# Editing a minibinder against an Omp19 domain protein

The target is an alphaproteobacterial protein containing an alkaline proteinase inhibitor/outer membrane lipoprotein Omp19 domain.

Target sequence: MTDARAKLAAMLAGALVLTACTPPSAASELQGQALPVDQVAGYWALSEAGGDARCQLSLANLIIDGVRPVLAERCTIPAIAAAKSWRATTSGFELLGGDGAVVMTFRRTGVDAFEEASGRYRLSRAPIS

Starting binder, 63 residues: MSEEEEERLEREARDIAERGIEAGMPPVARAYIKDKILKKGHSESDFKRIYYKVIREYYEERQ

Predicted structure:
Amino acid sequence: MTDARAKLAAMLAGALVLTACTPPSAASELQGQALPVDQVAGYWALSEAGGDARCQLSLANLIIDGVRPVLAERCTIPAIAAAKSWRATTSGFELLGGDGAVVMTFRRTGVDAFEEASGRYRLSRAPIS
Amino acid sequence: MSEEEEERLEREARDIAERGIEAGMPPVARAYIKDKILKKGHSESDFKRIYYKVIREYYEERQ
Repeated sequence: MTDARAKLAAMLAGALVLTACTPPSAASELQGQALPVDQVAGYWALSEAGGDARCQLSLANLIIDGVRPVLAERCTIPAIAAAKSWRATTSGFELLGGDGAVVMTFRRTGVDAFEEASGRYRLSRAPIS
Repeated sequence: MSEEEEERLEREARDIAERGIEAGMPPVARAYIKDKILKKGHSESDFKRIYYKVIREYYEERQ
């Protein structure tokens, strides 16, 4: 019952596995590969942290005129009005304007969760229909 | 709008609408088609005529 040091040694031997504390998606970030588009596309509810602002976002998994379109509905977040398309990034996705400029940046925080880069907004999957 | 331009817009709208419907996102395709037509200087009436013709034909072809 006195093998606390042996447990610690086993944990230190697993120190090479500390890099494995990162989820598989974080390995994609380290390698510079964008997230799979199927993990980002779909219907999302966007809400303001600590406030009442909301949008429904549809991130299309199809390419039209070289971009993946976005539709925002029932939206009270003014910056979203400029968003026309989206693209996956290594850590999440970006909303893009009609000129391709970044409108808003999101980081993945879970399997079905994203957060806007400064923490103002969160995404969760929206009910279908 | 010329007949030639309308036929071009109709072909483009058909392609976009089909892909949107089959991807499970018809509203995104509709909004994209609308924006594309309006940005070329055409009317909302032109958009509705073209879009709803395309949608009607899509479902008729799949009867």

The site spans target strands and loops, with a largely hydrophobic stretch running from Leu59 to Leu71 that also carries the acidic Asp65. The binder meets it with helix 1 (Ile16, Arg19, Ala23), helix 2 (Val28, Ala31, Tyr32, Lys36) and the loop between them (Gly24, Met25). All structures and binding effects here come from computation, not measurement.

## Y32W

Predicted affinity increases over the starting binder following Y32W. On helix 2, Tyr32 lies against the target's Ile64, Asp65 and Pro69 and hydrogen-bonds to Asp65. Tryptophan keeps that bond, still covers Ile64 and Pro69, and reaches target Val67. The broader indole probably suits this greasy loop while still offering a donor to the acid. This becomes the working design.

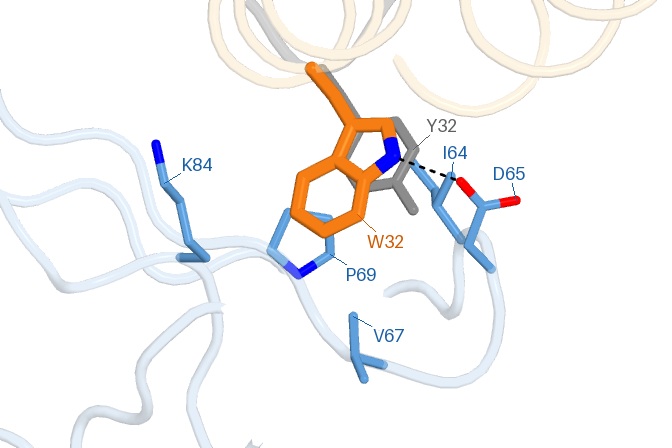
Y32W, with the old side chain gray, the new one orange, and target Ile64, Asp65, Val67 and Pro69 blue. Each close-up shows one of several predicted models, with close polar atoms joined by dashes; only those that persist from model to model count as bonds in the text.

## R19L + A31R

Applied to the working design, R19L + A31R is predicted to be severely detrimental. Binder Arg19 had hydrogen-bonded to the backbone of target Ile63, which a leucine side chain cannot do, and Ala31 had rested on target Leu71, an unpromising neighbour for a charge. The variant cannot be placed reliably, and either edit could be responsible.

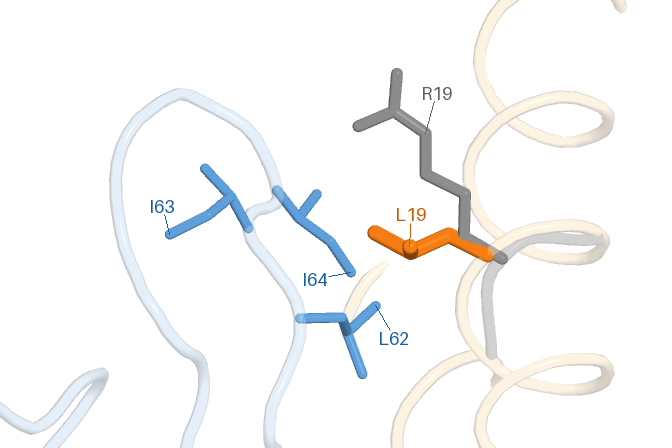
R19L, laid onto the earlier pose, beside target Leu62, Ile63 and Ile64.

## A23W + K36I

A23W + K36I leaves a much weaker binder in the prediction, with no trustworthy binding arrangement. Ala23 on helix 1 only grazes target Leu62, but that need not mean there is room for tryptophan. Isoleucine, meanwhile, cannot replace the salt bridge from Lys36 to target Asp65. Neither edit is kept.

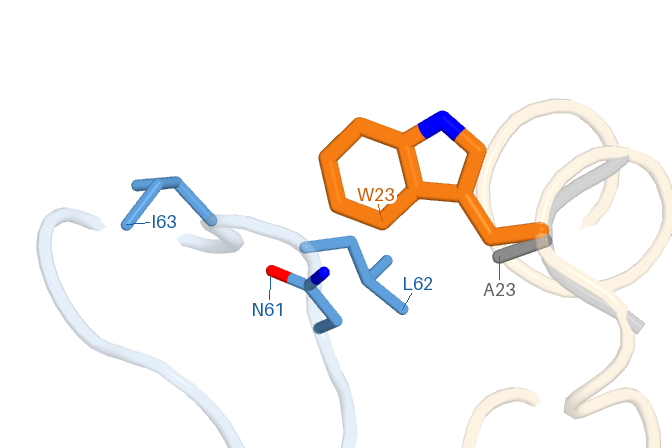
A23W, superimposed on the earlier pose, near target Asn61, Leu62 and Ile63.

## V28I + K36R

Relative to the working design, computed affinity falls sharply after V28I + K36R. Binder Val28 contacts target Pro69 and Leu71; isoleucine keeps both and adds Ser58 and Ala60. Arg36 preserves the salt bridge to target Asp65. The contacts do not explain why this conservative pair costs so much.

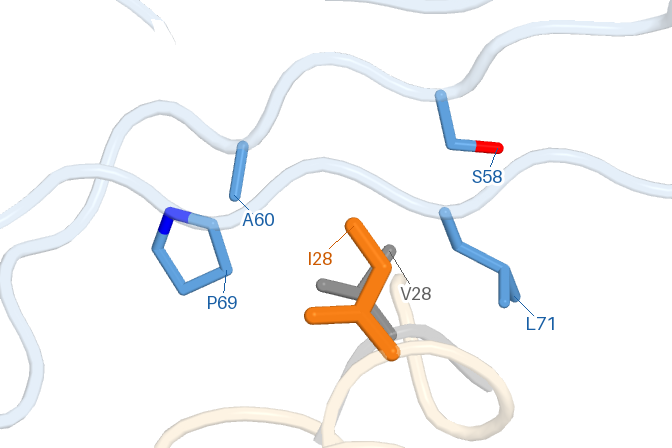
V28I among target Ser58, Ala60, Pro69 and Leu71.

## E22R + W32Y

E22R + W32Y is predicted to harm binding. Position 22 on helix 1 has no lasting contact with the target as either residue. Returning to Tyr32 gives up target Val67, although binder Val28 picks up target Ala60. The result agrees with the earlier preference for tryptophan, though an effect of the charge reversal cannot be excluded.

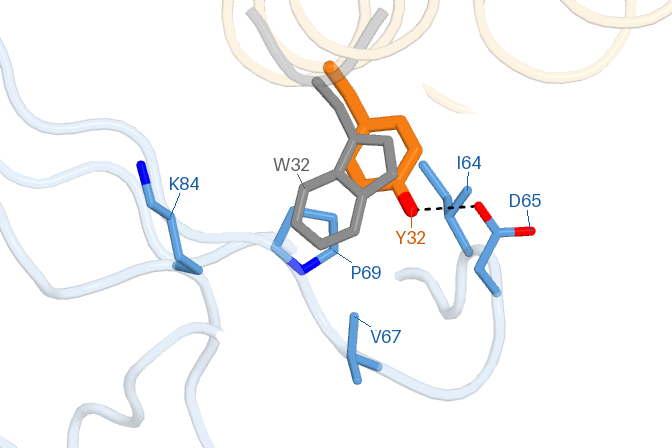
W32Y against target Ile64, Asp65, Val67 and Pro69.

## R19W + D35Q

R19W + D35Q yields a far weaker predicted binder, whose position on the target is uncertain. Arg19 on helix 1 had bonded to the backbone of target Ile63, and a rigid indole may be unable to do the same. Asp35 on helix 2 had only lightly touched target Lys84, but glutamine removes a charge that could attract it. The two effects cannot be told apart.

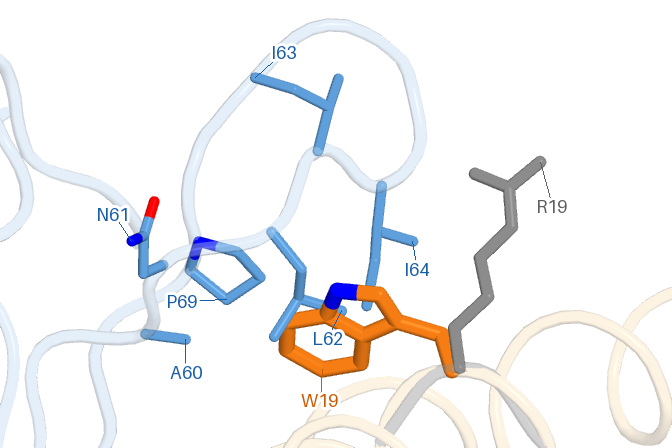
R19W, overlaid on the earlier pose, near target Leu62, Ile63 and Ile64.

## P27R

Modelled affinity rises above that of the working design following P27R. Pro27, near the start of helix 2, merely brushes target Leu71. Arginine extends to Glu73 on the target strand, lying against it and forming a salt bridge. That added charge pair is the likely gain, and Arg27 joins Trp32 in the working design.

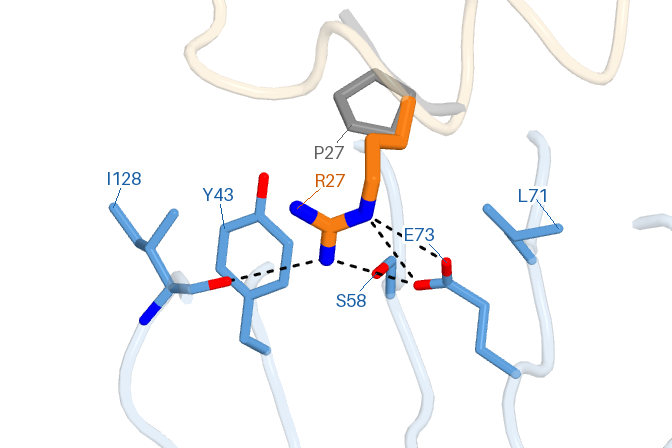
P27R with target Tyr43, Ser58, Leu71 and Glu73.

## A31Y

A31Y is predicted to be roughly neutral for binding. Alanine and tyrosine both contact target Leu71 from helix 2, so the ring appears to be accommodated without finding another partner. The working design keeps alanine.

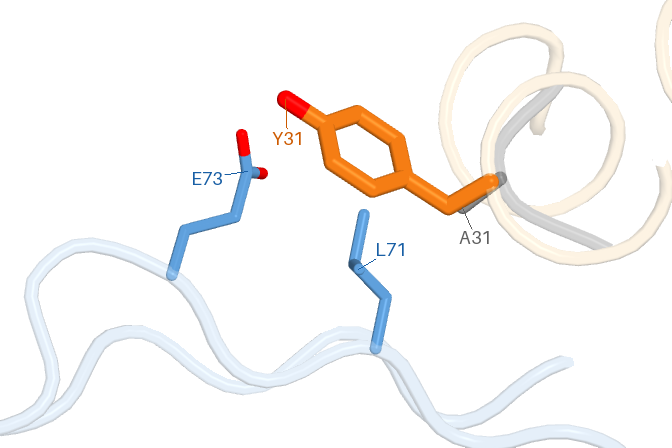
A31Y beside target Leu71 and Glu73.

## G20L + K39A

G20L + K39A makes for a stronger predicted binder. Gly20 on helix 1 scarcely reaches target Leu62, whereas leucine settles against both Leu62 and Ile64, although binder Val28 loses target Pro69. Position 39 on helix 2 makes no persistent contact before or after. Burying more hydrophobic surface with Leu20 is the plausible explanation, but the edits are not separated. Both are carried forward.

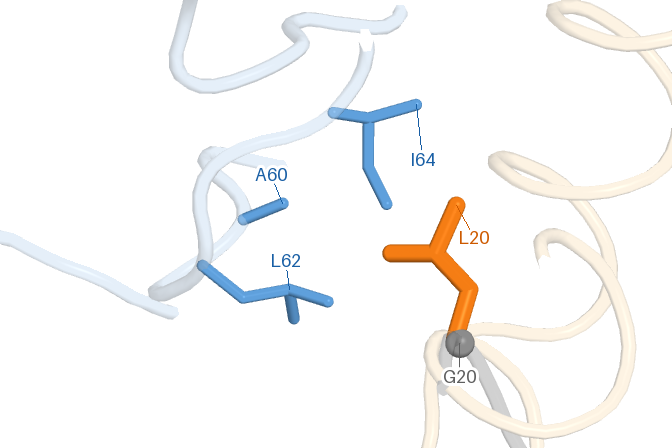
G20L facing target Ala60, Leu62 and Ile64.

## W32I

Computed affinity decreases after W32I. Isoleucine retains target Pro69 but loses Ile64, Val67 and the hydrogen bond to Asp65. Hydrophobicity alone seems insufficient here: tyrosine and tryptophan both supply reach and a donor that isoleucine lacks.

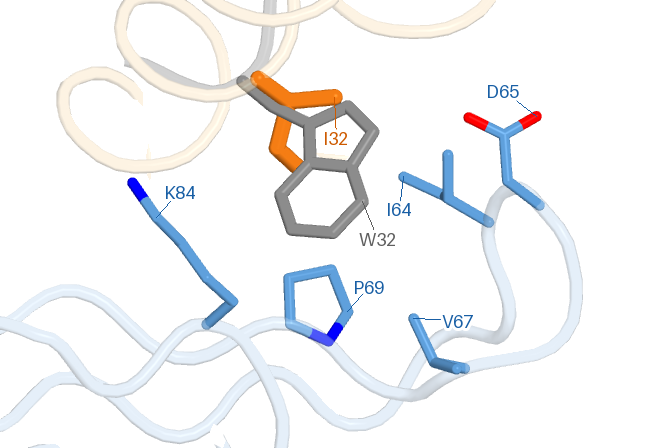
W32I with target Ile64, Asp65, Val67 and Pro69.

## L20K

L20K is expected to be very damaging to binding, and the binder's placement becomes uncertain. Leu20 had nestled against target Leu62 and Ile64. Lysine would bring a charge to that nonpolar patch, probably shedding water with no compensating partner.

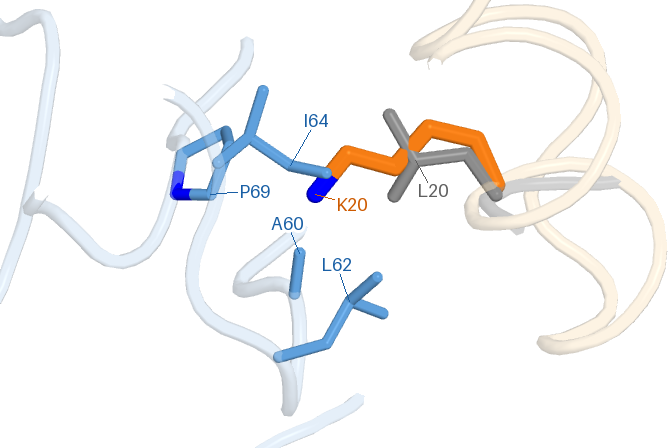
L20K, laid onto the earlier pose, near target Ala60, Leu62, Ile64 and Pro69.

## L20K + V28I

L20K + V28I leaves the binder much weaker in the model. Again no dependable complex emerges. Binder Val28 had been resting on target Leu71, but since Lys20 alone produces a large loss, this design says little about isoleucine at 28.

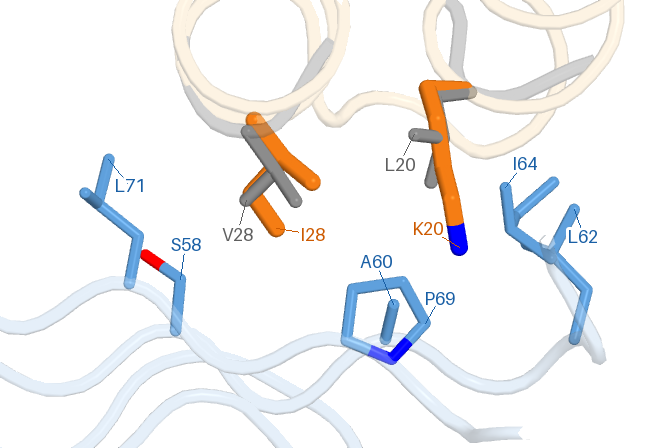
L20K + V28I, superimposed on the earlier pose, with target Leu62, Ile64, Pro69 and Leu71.

## M25V

Predicted affinity drops steeply following M25V. From the binder's loop, Met25 spreads across target Gly42, Tyr43, Ser58, Leu59 and Ala60. Valine holds only Tyr43, suggesting that a short, branched side chain cannot span this surface.

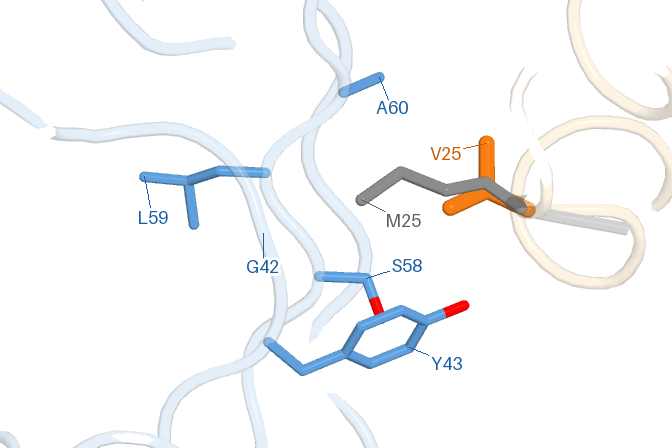
M25V among target Gly42, Tyr43, Ser58, Leu59 and Ala60.

## M25F

Applied to the working design, M25F is predicted to be about neutral. Phenylalanine keeps methionine's contacts except target Ser58. Nearby, binder Ala23 gains target Leu62, and binder Val28 trades target Leu71 for Pro69. Set beside valine, this suggests that size and reach matter more than the sulfur. Met25 stays.

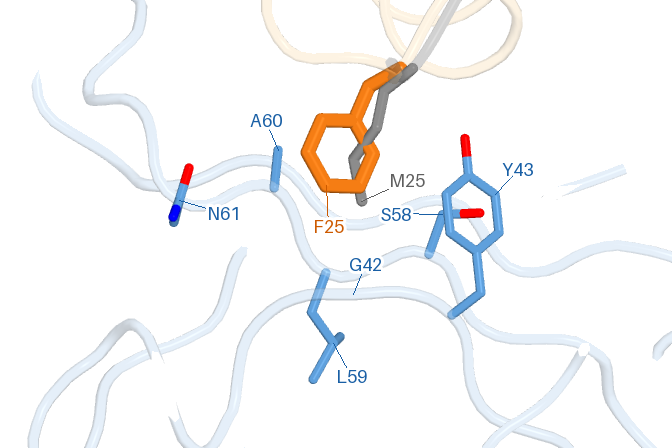
M25F with target Gly42, Tyr43, Ser58, Leu59 and Ala60.

## L20G + R62H

L20G + R62H leaves a weaker binder by prediction. Glycine gives up target Ile64 and only skims target Leu62; binder Val28 regains target Pro69, while binder Met25 loses target Ser58. The binder's own position 62, on helix 3, has no stable contact either way. With Ala39 still present, the loss supports Leu20 as the useful part of the earlier pair, without proving it.

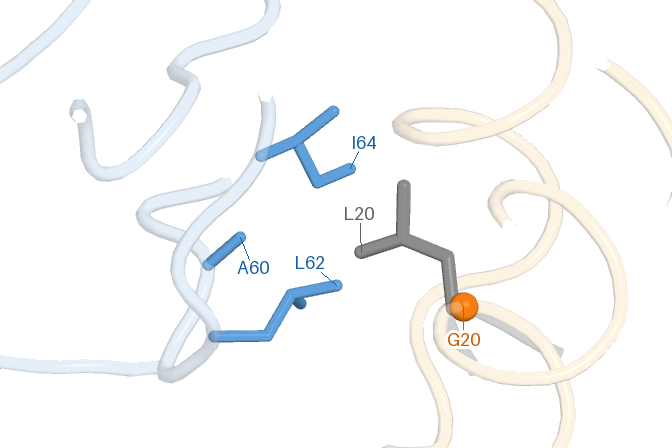
L20G opposite target Ala60, Leu62 and Ile64.

## R19A + L20F

Modelled affinity falls greatly after R19A + L20F. In the working design, Arg19 lies along target Leu62 and Ile64 and hydrogen-bonds to the Ile63 backbone. Alanine loses the bond and most of that packing. Phe20 keeps leucine's partners and adds target Ala60 and Pro69. Losing arginine is the likelier cause, though crowding by the ring remains possible.

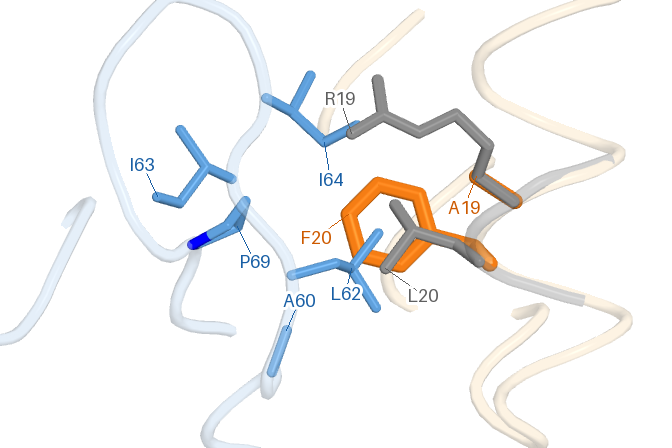
R19A + L20F beside target Ala60, Leu62, Ile63, Ile64 and Pro69.

## G20L + P27R + Y32W + K39A

The best design carries these four edits and is predicted to bind far better than the start, with a confidently modelled interface.

Final sequence: MSEEEEERLEREARDIAERLIEAGMPRVARAWIKDKILAKGHSESDFKRIYYKVIREYYEERQ

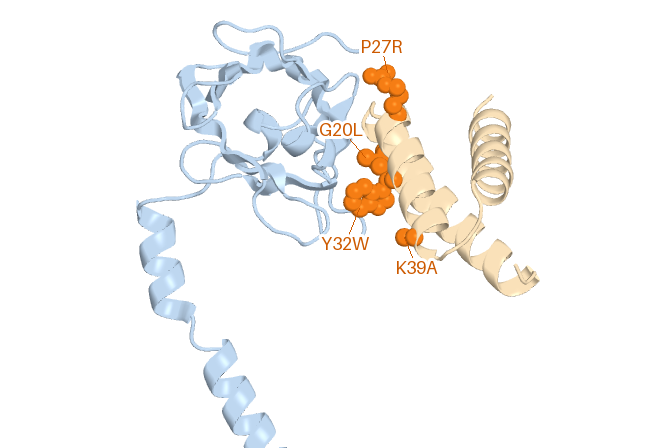
The final complex, target pale blue and binder pale orange, with side chains that differ from the start as orange spheres.

## What this target wants

The predictions favor hydrophobic coverage supported by polar anchors. On the binder, that means leucine at 20 against target Leu62 and Ile64, a large nonpolar residue at 25 (methionine or phenylalanine), and tryptophan at 32 to cover target Ile64, Val67 and Pro69 while bonding to Asp65. Position 31 accepts alanine or tyrosine.

They also favor complementary charges: binder Arg27 with target Glu73, alongside the final model's salt bridges from binder Lys36 to target Asp65 and binder Asp35 to target Lys84. Binder Arg19, Val28 and Lys36 are prudent to keep, since every design changing them fares far worse, though always with a second edit present. The things to avoid are lysine, and probably glycine, at 20, and short, branched side chains at 25 or 32.